# Substitutions in a minibinder against a bacterial fimbrial protein

The target was a fimbrial protein from Gammaproteobacteria, or possibly one domain of it. Its site centered on an alanine-rich loop flanked by short stretches of helix.

Target sequence: ALEGTEFARAQLSEAMTLASGLKTKVSDIFSQDGSCPANTAATAGIEKDTDINGKYVAKVTTGGTAAASGGCTIVATMKASDVATPLRGKTLTLTLGNADKGSYTWACTSNADNKYLPKTCQTATTTTP

Starting binder, 89 residues: GGGSEDEDDGYTEEEKKRLMFTAKFFAKNATKNPDNDKLFAPNSPIMKEGREIIEKYKKNPPKGKYADKAKEYLKIIEAHIKKMEAKAQ

Computed backbone of the complex, before any changes:
């Protein structure tokens, strides 16, 4: 079996796919209600977080703190076992933004190493502030 | 004074729509969820937006068809921010 970067990237691809699958439902709720759904139990057409899982993903949790600019989050959490060691327990987070500017965006962040992440989720070179 | 019609306030229509959207968003939540401590924590995104809207209005109040509604929302926002900041002391 593949144990290197290729295998880890495939596992994170599942996380991105599952998290992205909730973008429309979360953004619809936000646009209608001005709130961020939290799926610790099934809510508003979104399954309970632990029921949204995959081969490598333990759960997908919606949440965040609403503001006019967005603030809702979708967090995919990697399993603690049966995944590449550097990804165990790591998360991939999609955050809703630009809602007050007429066009929703979903920013991707993660605490996994950049070498395993899609380029759009990689940490850029930091510039203070 | 004088009876001039719609005056230029330096905002585009898009800017006015966004000002109104943000002001309404805060005001609606302050009315429906006034004691939501997570939402209205002092450094929360909605509180930062509220302070920015207040500062923008003080610098340049919107004119025209949105003027009265903007004043209404901003009174609600200012009162709620004062309440939440006092509560956090």
């Amino acid at each position: 079996a593949l144990e290197g970067t290729e295998f880890a990237r495939a596992q994170l691809s599942e996380a991105m796919t599952l998290a992205s699958g909730l973008k429309t439902k979360v953004s619809d709720i936000f646009s209608q209600d001005g709130s961020c759904p939290a799926n610790t139990a099934a809510t508003a057409g979104i399954e309970k977080d632990t029921d949204i899982n995959g081969k490598y993903v333990a759960k997908v949790t919606t949440g965040g703190t609403a503001a006019a600019s967005g603030g809702c989050t979708i967090v995919a959490t990697m399993k603690a076992s049966d995944v590449a060691t550097p990804l165990r327990g790591k998360t991939l987070t999609l955050t809703l933004g630009n809602a007050d500017k007429g066009s929703y965006t979903w920013a991707c962040t993660s605490n996994a190493d950049n070498k395993y992440l899609p380029k759009t989720c990689q940490t850029a070179t930091t510039t203070t502030p | 004074g004088g009876g001039s019609e719609d005056e230029d306030d330096g905002y585009t229509e898009e800017e006015k729509k966004r000002l109104m959207f943000t002001a309404k968003f805060f005001a609606k939540n302050a009315t429906k969820n006034p004691d939501n401590d997570k939402l209205f924590a002092p450094n929360s995104p909605i509180m930062k937006e509220g302070r920015e809207i207040i500062e923008k209005y003080k610098k340049n109040p919107p004119k025209g068809k949105y003027a009265d509604k903007a004043k209404e929302y901003l009174k609600i926002i200012e009162a709620h921010i004062k309440k939440m900041e006092a509560k956090a002391q």

Every structure and binding outcome here was predicted by computer, not measured.

On the binder's first helix, R18 lay against target D100 and K101, F21 against A68 and D100, and T22 against A68, while F25 covered target F30, G34 and A66 to A68. L39, in a binder loop, met target A66. On the second helix, P45 touched target T65, I46 touched A67, and E49 rested on A67 and A68 while hydrogen-bonding to the A68 backbone and to both backbone and side chain of S69.

Each mutant was made from the template, the best design at that point, and compared with it. Substitutions always refer to the binder.

## E14->R + F25->H + L39->I

I'd call this mutant a heavy loser for predicted binding. It had no reliable docked position. Binder E14 had made no steady contact, so I suspected the other two changes: histidine is smaller and more polar than the phenyl ring that covered target F30 and the alanines, and isoleucine alters the shape facing A66.

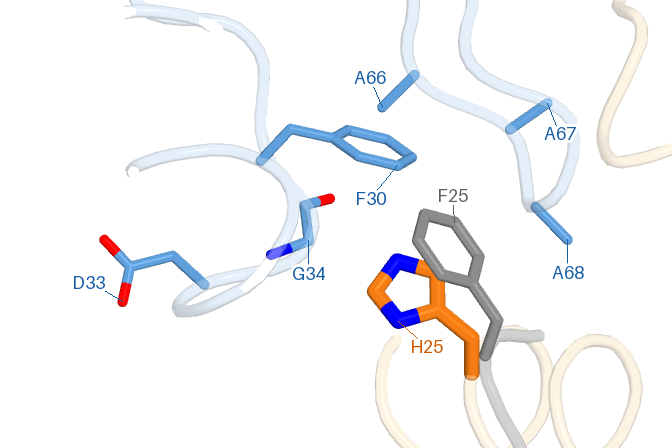
F25->H overlaid on the template's pose near target F30, G34 and A66 to A68, with the old side chain gray, the new one orange and target residues blue. Each close-up shows one of several predicted models, with close polar atoms joined by dashes; a bond that most other predictions lack is treated as absent in the text.

## R18->N + F25->W + K38->L

With these in place, the binder was predicted to fall far short of the template. No convincing complex emerged. Tryptophan may have been too broad for the space between target F30 and the alanine loop. However, the arginine against target D100 was also gone, as was a loop lysine that grazed G64 and T65.

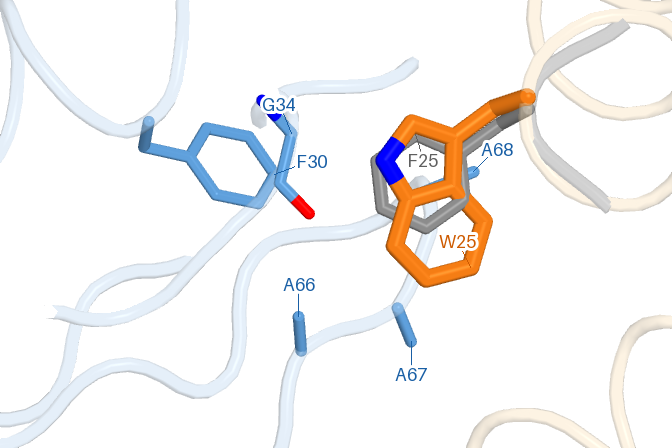
F25->W overlaid on the template's pose, beside target F30, G34 and A66 to A68.

## R18->A + N29->L + E49->D

The modelled complex was likely much looser than the template's. Its geometry was uncertain. Aspartate keeps glutamate's charge but is one carbon shorter, perhaps too short to reach target A68 and S69. Alanine offered target D100 little, and leucine put a nonpolar group where binder N29, on the first helix, had brushed G34.

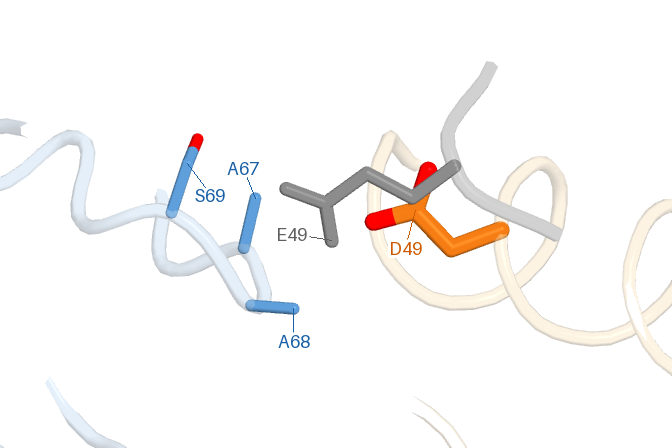
E49->D with target A67, A68 and S69.

## E14->I + F21->M + N29->S

This one was a big loser in predicted binding. The binder could not be placed with confidence. Only F21 of the three had been firmly engaged, and flexible methionine may be a poor replacement for a flat ring against target A68 and D100, though it was not tested alone.

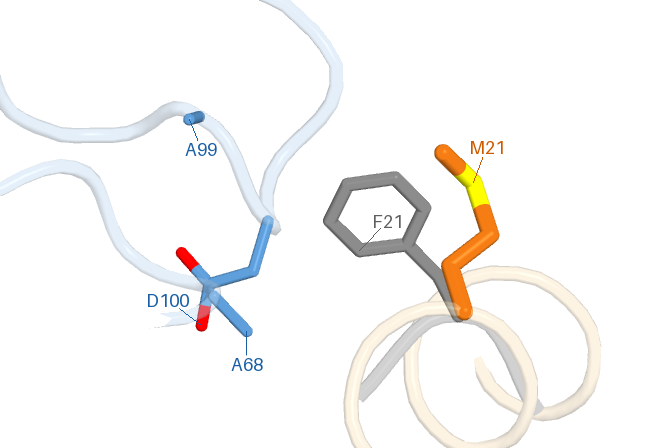
F21->M overlaid on the template's pose, near target A68, A99 and D100.

## R18->T + I46->L

With this pair, the binder was predicted to outbind the template. Binder T18 stayed against target D100 and hydrogen-bonded to its backbone, while L46 kept the contact with A67. Binder K38 gained a hydrogen bond to the target G64 backbone and settled on T65, though F25 lost A66.

Arginine would seem the natural partner for an aspartate, but it had formed no salt bridge and also lay against the positive target K101. A short hydroxyl side chain plausibly fitted better, although leucine may share the credit. This mutant became the template.

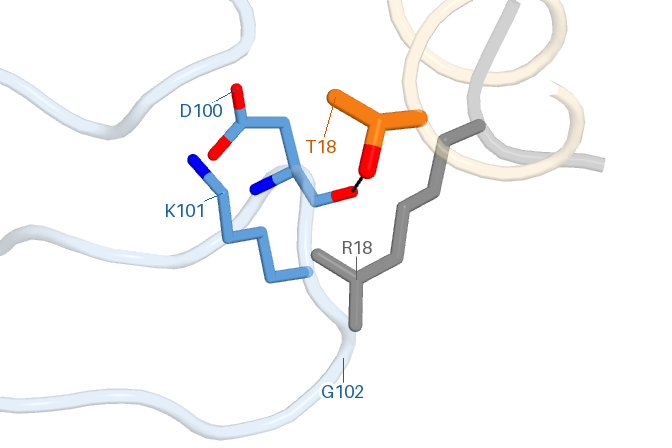
R18->T with target D100, K101 and G102.

## K38->R + L39->M + E49->D

The predicted complex was far looser than the new template's. No dependable binding mode was found. Each substitution looked conservative, but each changed the reach or shape of a residue on the same target loop: binder K38 at G64 and T65, L39 at A66, and E49 at A67 to S69.

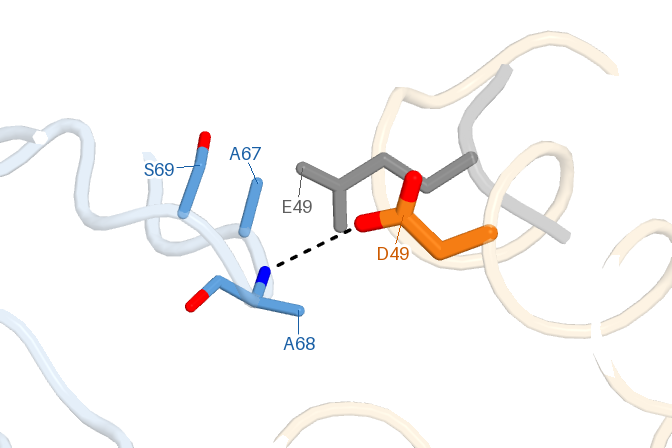
E49->D beside target A67, A68 and S69.

## F25->G + P45->A

I'd rate this pair a severe loser for predicted binding. The docking became unreliable. Glycine removed the whole ring that had covered target F30, G34, A67 and A68, and it also tends to destabilize helices. That seemed a likelier cause than trimming binder P45, which by then touched target T65 and A67.

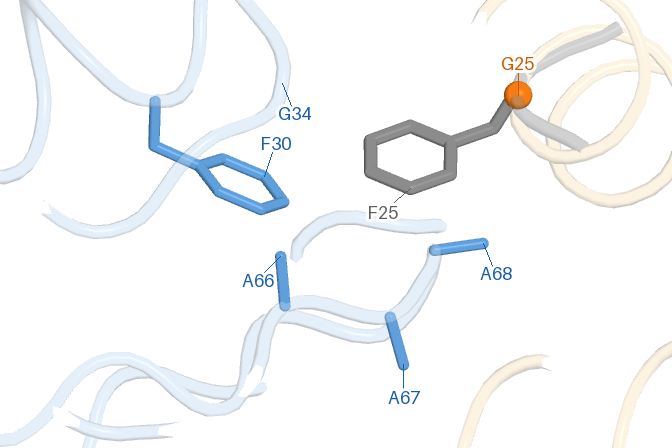
F25->G overlaid on the template's pose, with target F30, G34 and A66 to A68.

## T22->M + L39->I

Carrying these two, the binder was expected to underperform the template badly. It found no well-defined position. Binder T22 had sat against target A68, where a long methionine may not fit, and isoleucine moved the branch point of the side chain touching A66. Either could have disturbed a close fit.

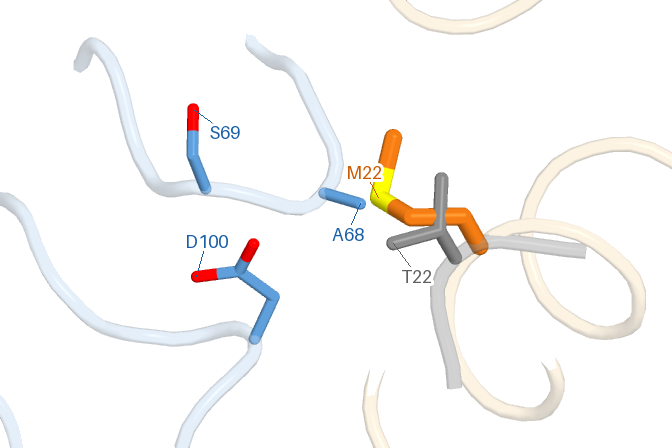
T22->M overlaid on the template's pose, near target A68, S69 and D100.

## N29->Q + E55->A

This complex was predicted to be tighter than the template's. Binder N29 had only skimmed target G34, whereas glutamine, one carbon longer, hydrogen-bonded to its backbone. Glycine leaves its main chain accessible to an amide that can reach it. Position 55, on the second helix, made no steady contact either way, so glutamine was the likelier contributor. Both were carried forward.

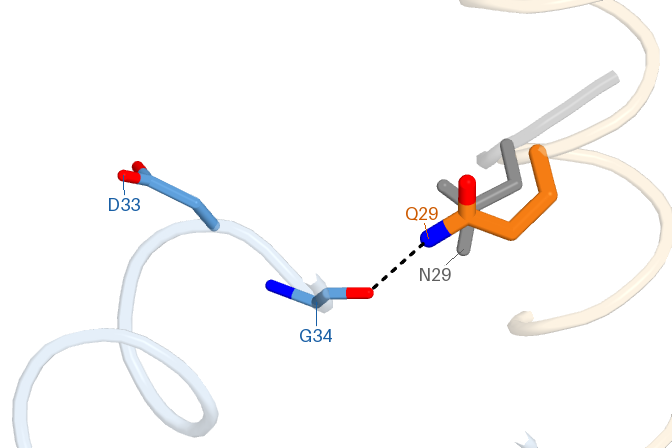
N29->Q with target D33 and G34.

## N33->R + P45->Q + L74->F

I'd call this trio a winner for predicted binding. Binder N33, in a loop, had made no lasting contact, but arginine formed a salt bridge with target D33 and a hydrogen bond to its backbone. Binder K32 also gained a salt bridge to that aspartate, and F21 picked up target A99.

Binder Q45 kept target A67 but gave up T65, K38 lost its bond to G64, and F74 on the third helix stayed out of the interface. Charge pairing seemed the best explanation, though nothing isolated it. This became the template.

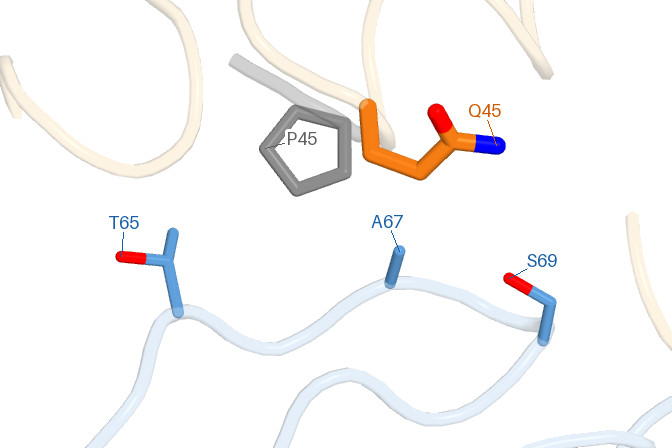
P45->Q with target T65, A67 and S69.

## F25->L + E49->L

With both leucines, the binder was predicted to do far worse than the template. No credible complex formed. Leucine is hydrophobic but lacks the broad face that binder F25 presented to target F30 and the alanines. At position 49, it could not replace the side-chain hydrogen bonds to target A68 and S69.

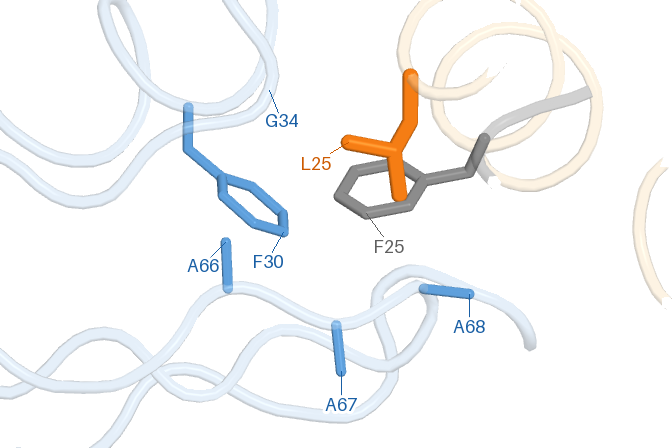
F25->L with target F30, G34 and A66 to A68.

## F21->K + F25->Y + E49->D

The computed complex was likely much weaker than the template's. The binder's placement was doubtful. Lysine might have paired with target D100, but it sacrificed the ring against A68 and A99. Tyrosine added a hydroxyl to a largely nonpolar contact, and aspartate again shortened the reach toward target S69.

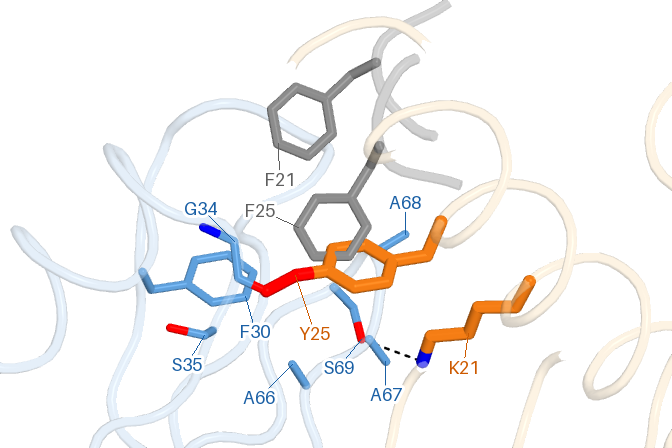
F25->Y and F21->K with target F30, G34, S35 and A66 to S69.

## T18->Q + T22->F

This pair was a loser for predicted binding, by a wide margin. Binder Q18 still hydrogen-bonded to target D100, but lost threonine's backbone bond and its packing on D100 and K101. F22 kept target A68 and reached D100, while binder K32 lost its bond to the target D33 backbone. I inferred that the larger side chains shifted the helix, so a new contact did not mean a better fit.

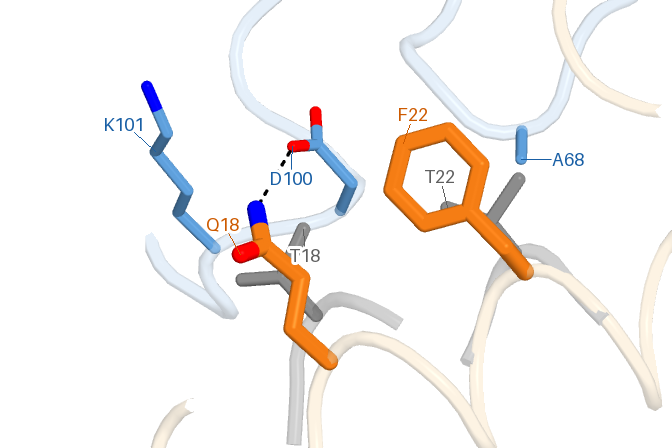
T18->Q and T22->F with target A68, D100 and K101.

## Q29->K + K38->Q + Q45->S

With these changes, the binder was expected to trail the template by a long way. Its position was unresolved. Lysine replaced the amide bonded to target G34 and added charge near binder K32 and R33. Serine may have been too short for target A67, while binder K38 had only a marginal contact with T65 to lose.

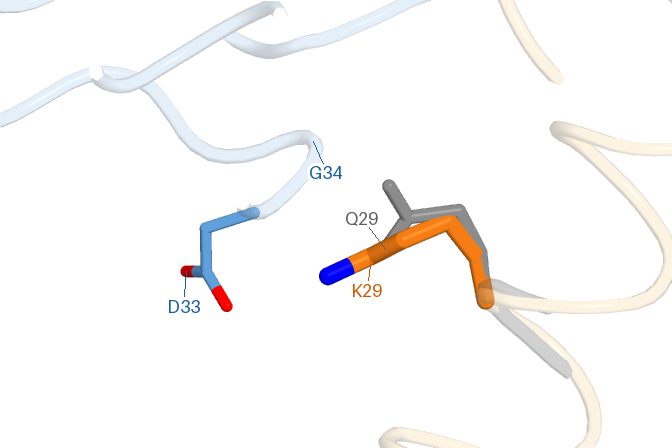
Q29->K overlaid on the template's pose, near target D33 and G34.

## L46->I + E49->S

This complex was likely far looser than the template's, by prediction. No trustworthy arrangement appeared. Isoleucine had packed on target A67 in the starting binder, so serine drew more suspicion. It can hydrogen-bond, but probably not across the distance that glutamate spanned to target A68 and S69.

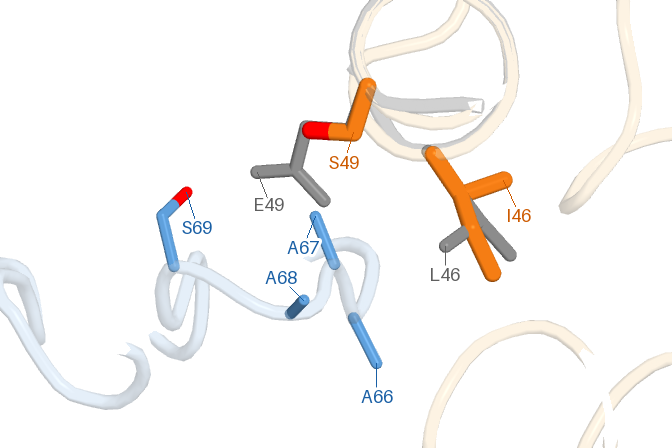
E49->S and L46->I overlaid on the template's pose, with target A66 to S69.

## E5->D + Q29->N + L46->M

I'd count this mutant a major loser for predicted binding. Binder N29 no longer held target G34, K32 and R33 lost their salt bridges to target D33, and R33 lost its backbone bond too. M46 still touched target A67, and position 5, in the N-terminal loop, stayed clear of the target. The pattern suggested that glutamine had helped hold the end of the first helix in place.

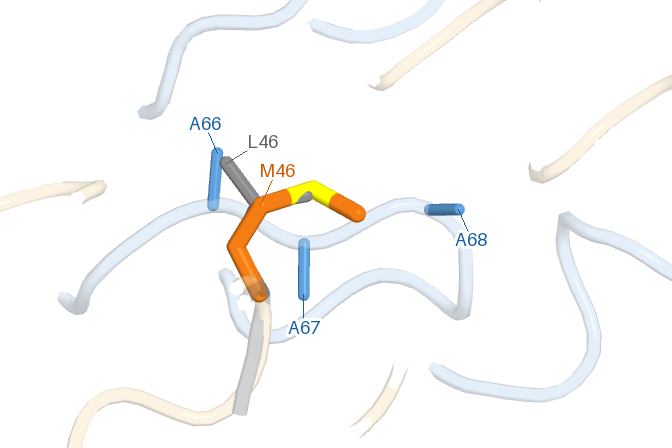
L46->M with target A66, A67 and A68.

## Q29->N + L46->M

With just this pair, the binder was also predicted to underperform the template greatly. This time it had no reliable docked position. E5->D was therefore not needed for the loss, but the shorter amide facing target G34 and the methionine facing A67 remained inseparable as causes.

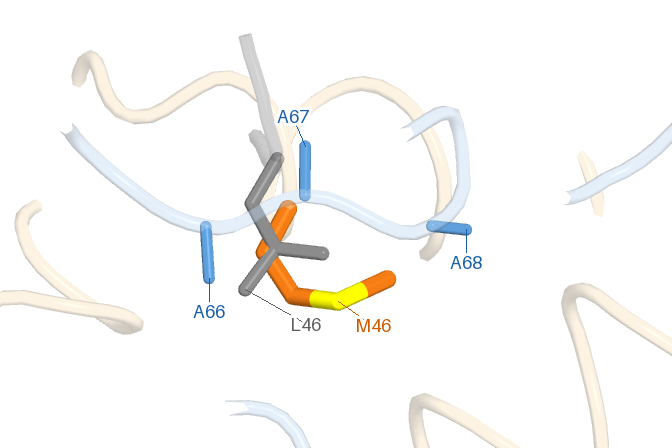
L46->M beside target A66 to A68.

## T18->R + E49->M

The modelled complex was much looser than the template's. Its orientation was uncertain. Restoring arginine gave up the threonine that bonded to the target D100 backbone. Methionine has roughly glutamate's length but no carboxylate, suggesting that reach alone was insufficient at target A68 and S69.

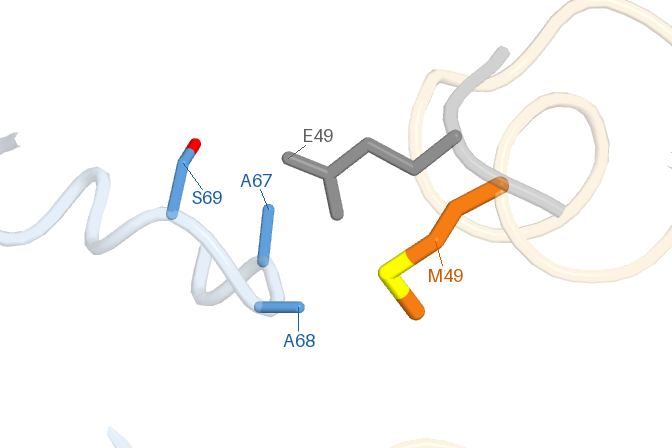
E49->M with target A67, A68 and S69.

## K32->Y + L46->V + E49->I

I'd call this set a heavy loser in predicted binding. The binder did not dock convincingly. Tyrosine removed a positive partner for target D33, valine shortened the side chain on A67, and isoleucine offered no polar group to A68 and S69. Any of these could have contributed.

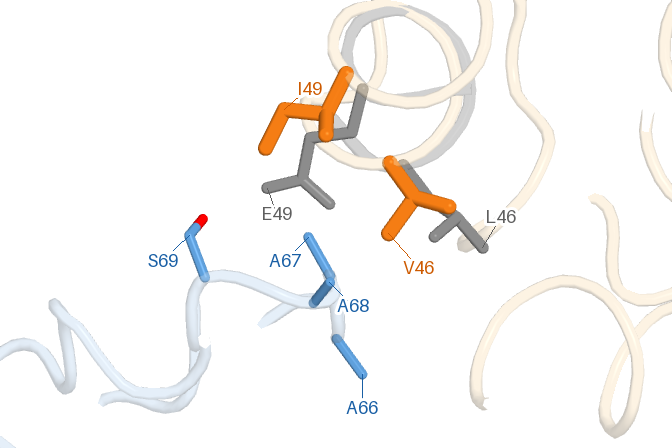
E49->I and L46->V overlaid on the template's pose, with target A66 to S69.

## What the predictions favor against this target

The best design carried R18->T + N29->Q + N33->R + P45->Q + I46->L + E55->A + L74->F. It was predicted to bind far better than the starting binder, with a confidently modelled interface.

Final binder: GGGSEDEDDGYTEEEKKTLMFTAKFFAKQATKRPDNDKLFAPNSQLMKEGREIIAKYKKNPPKGKYADKAKEYFKIIEAHIKKMEAKAQ

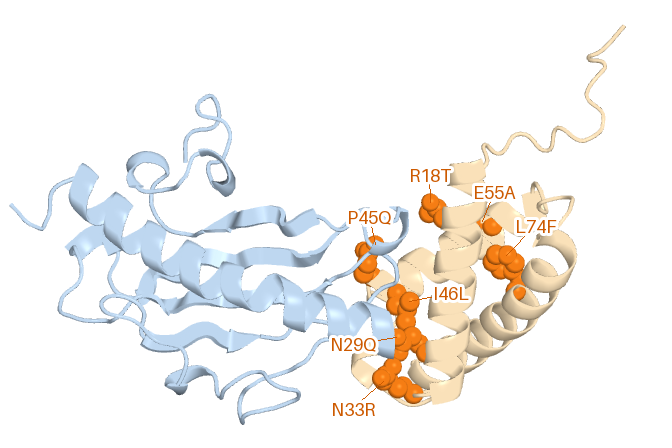
The whole final complex, with the target pale blue, the binder pale orange and side chains that differ from the start as orange spheres.

Every mutant combined substitutions, so the preferences at individual positions are inferences. The predictions favored a close-fitting nonpolar center: binder F25 over target F30, G34, A67 and A68, and F21 over A68, A99 and D100. Around these, a small T22 suited target A68, L39 suited A66, and L46 with Q45 suited A67.

At the edges, they favored polar side chains of the right length to reach the target's backbone: binder T18 for D100, Q29 for G34, and E49 for A68 and S69. Positive residues at binder positions 32 and 33 complemented target D33.

The changes to avoid were replacing either central phenylalanine, adding bulk at position 22, shortening Q29, and shortening E49 or removing its carboxylate. Every mutant that altered F25 or E49 was predicted to bind far worse, even when the replacement was as similar as tyrosine or aspartate.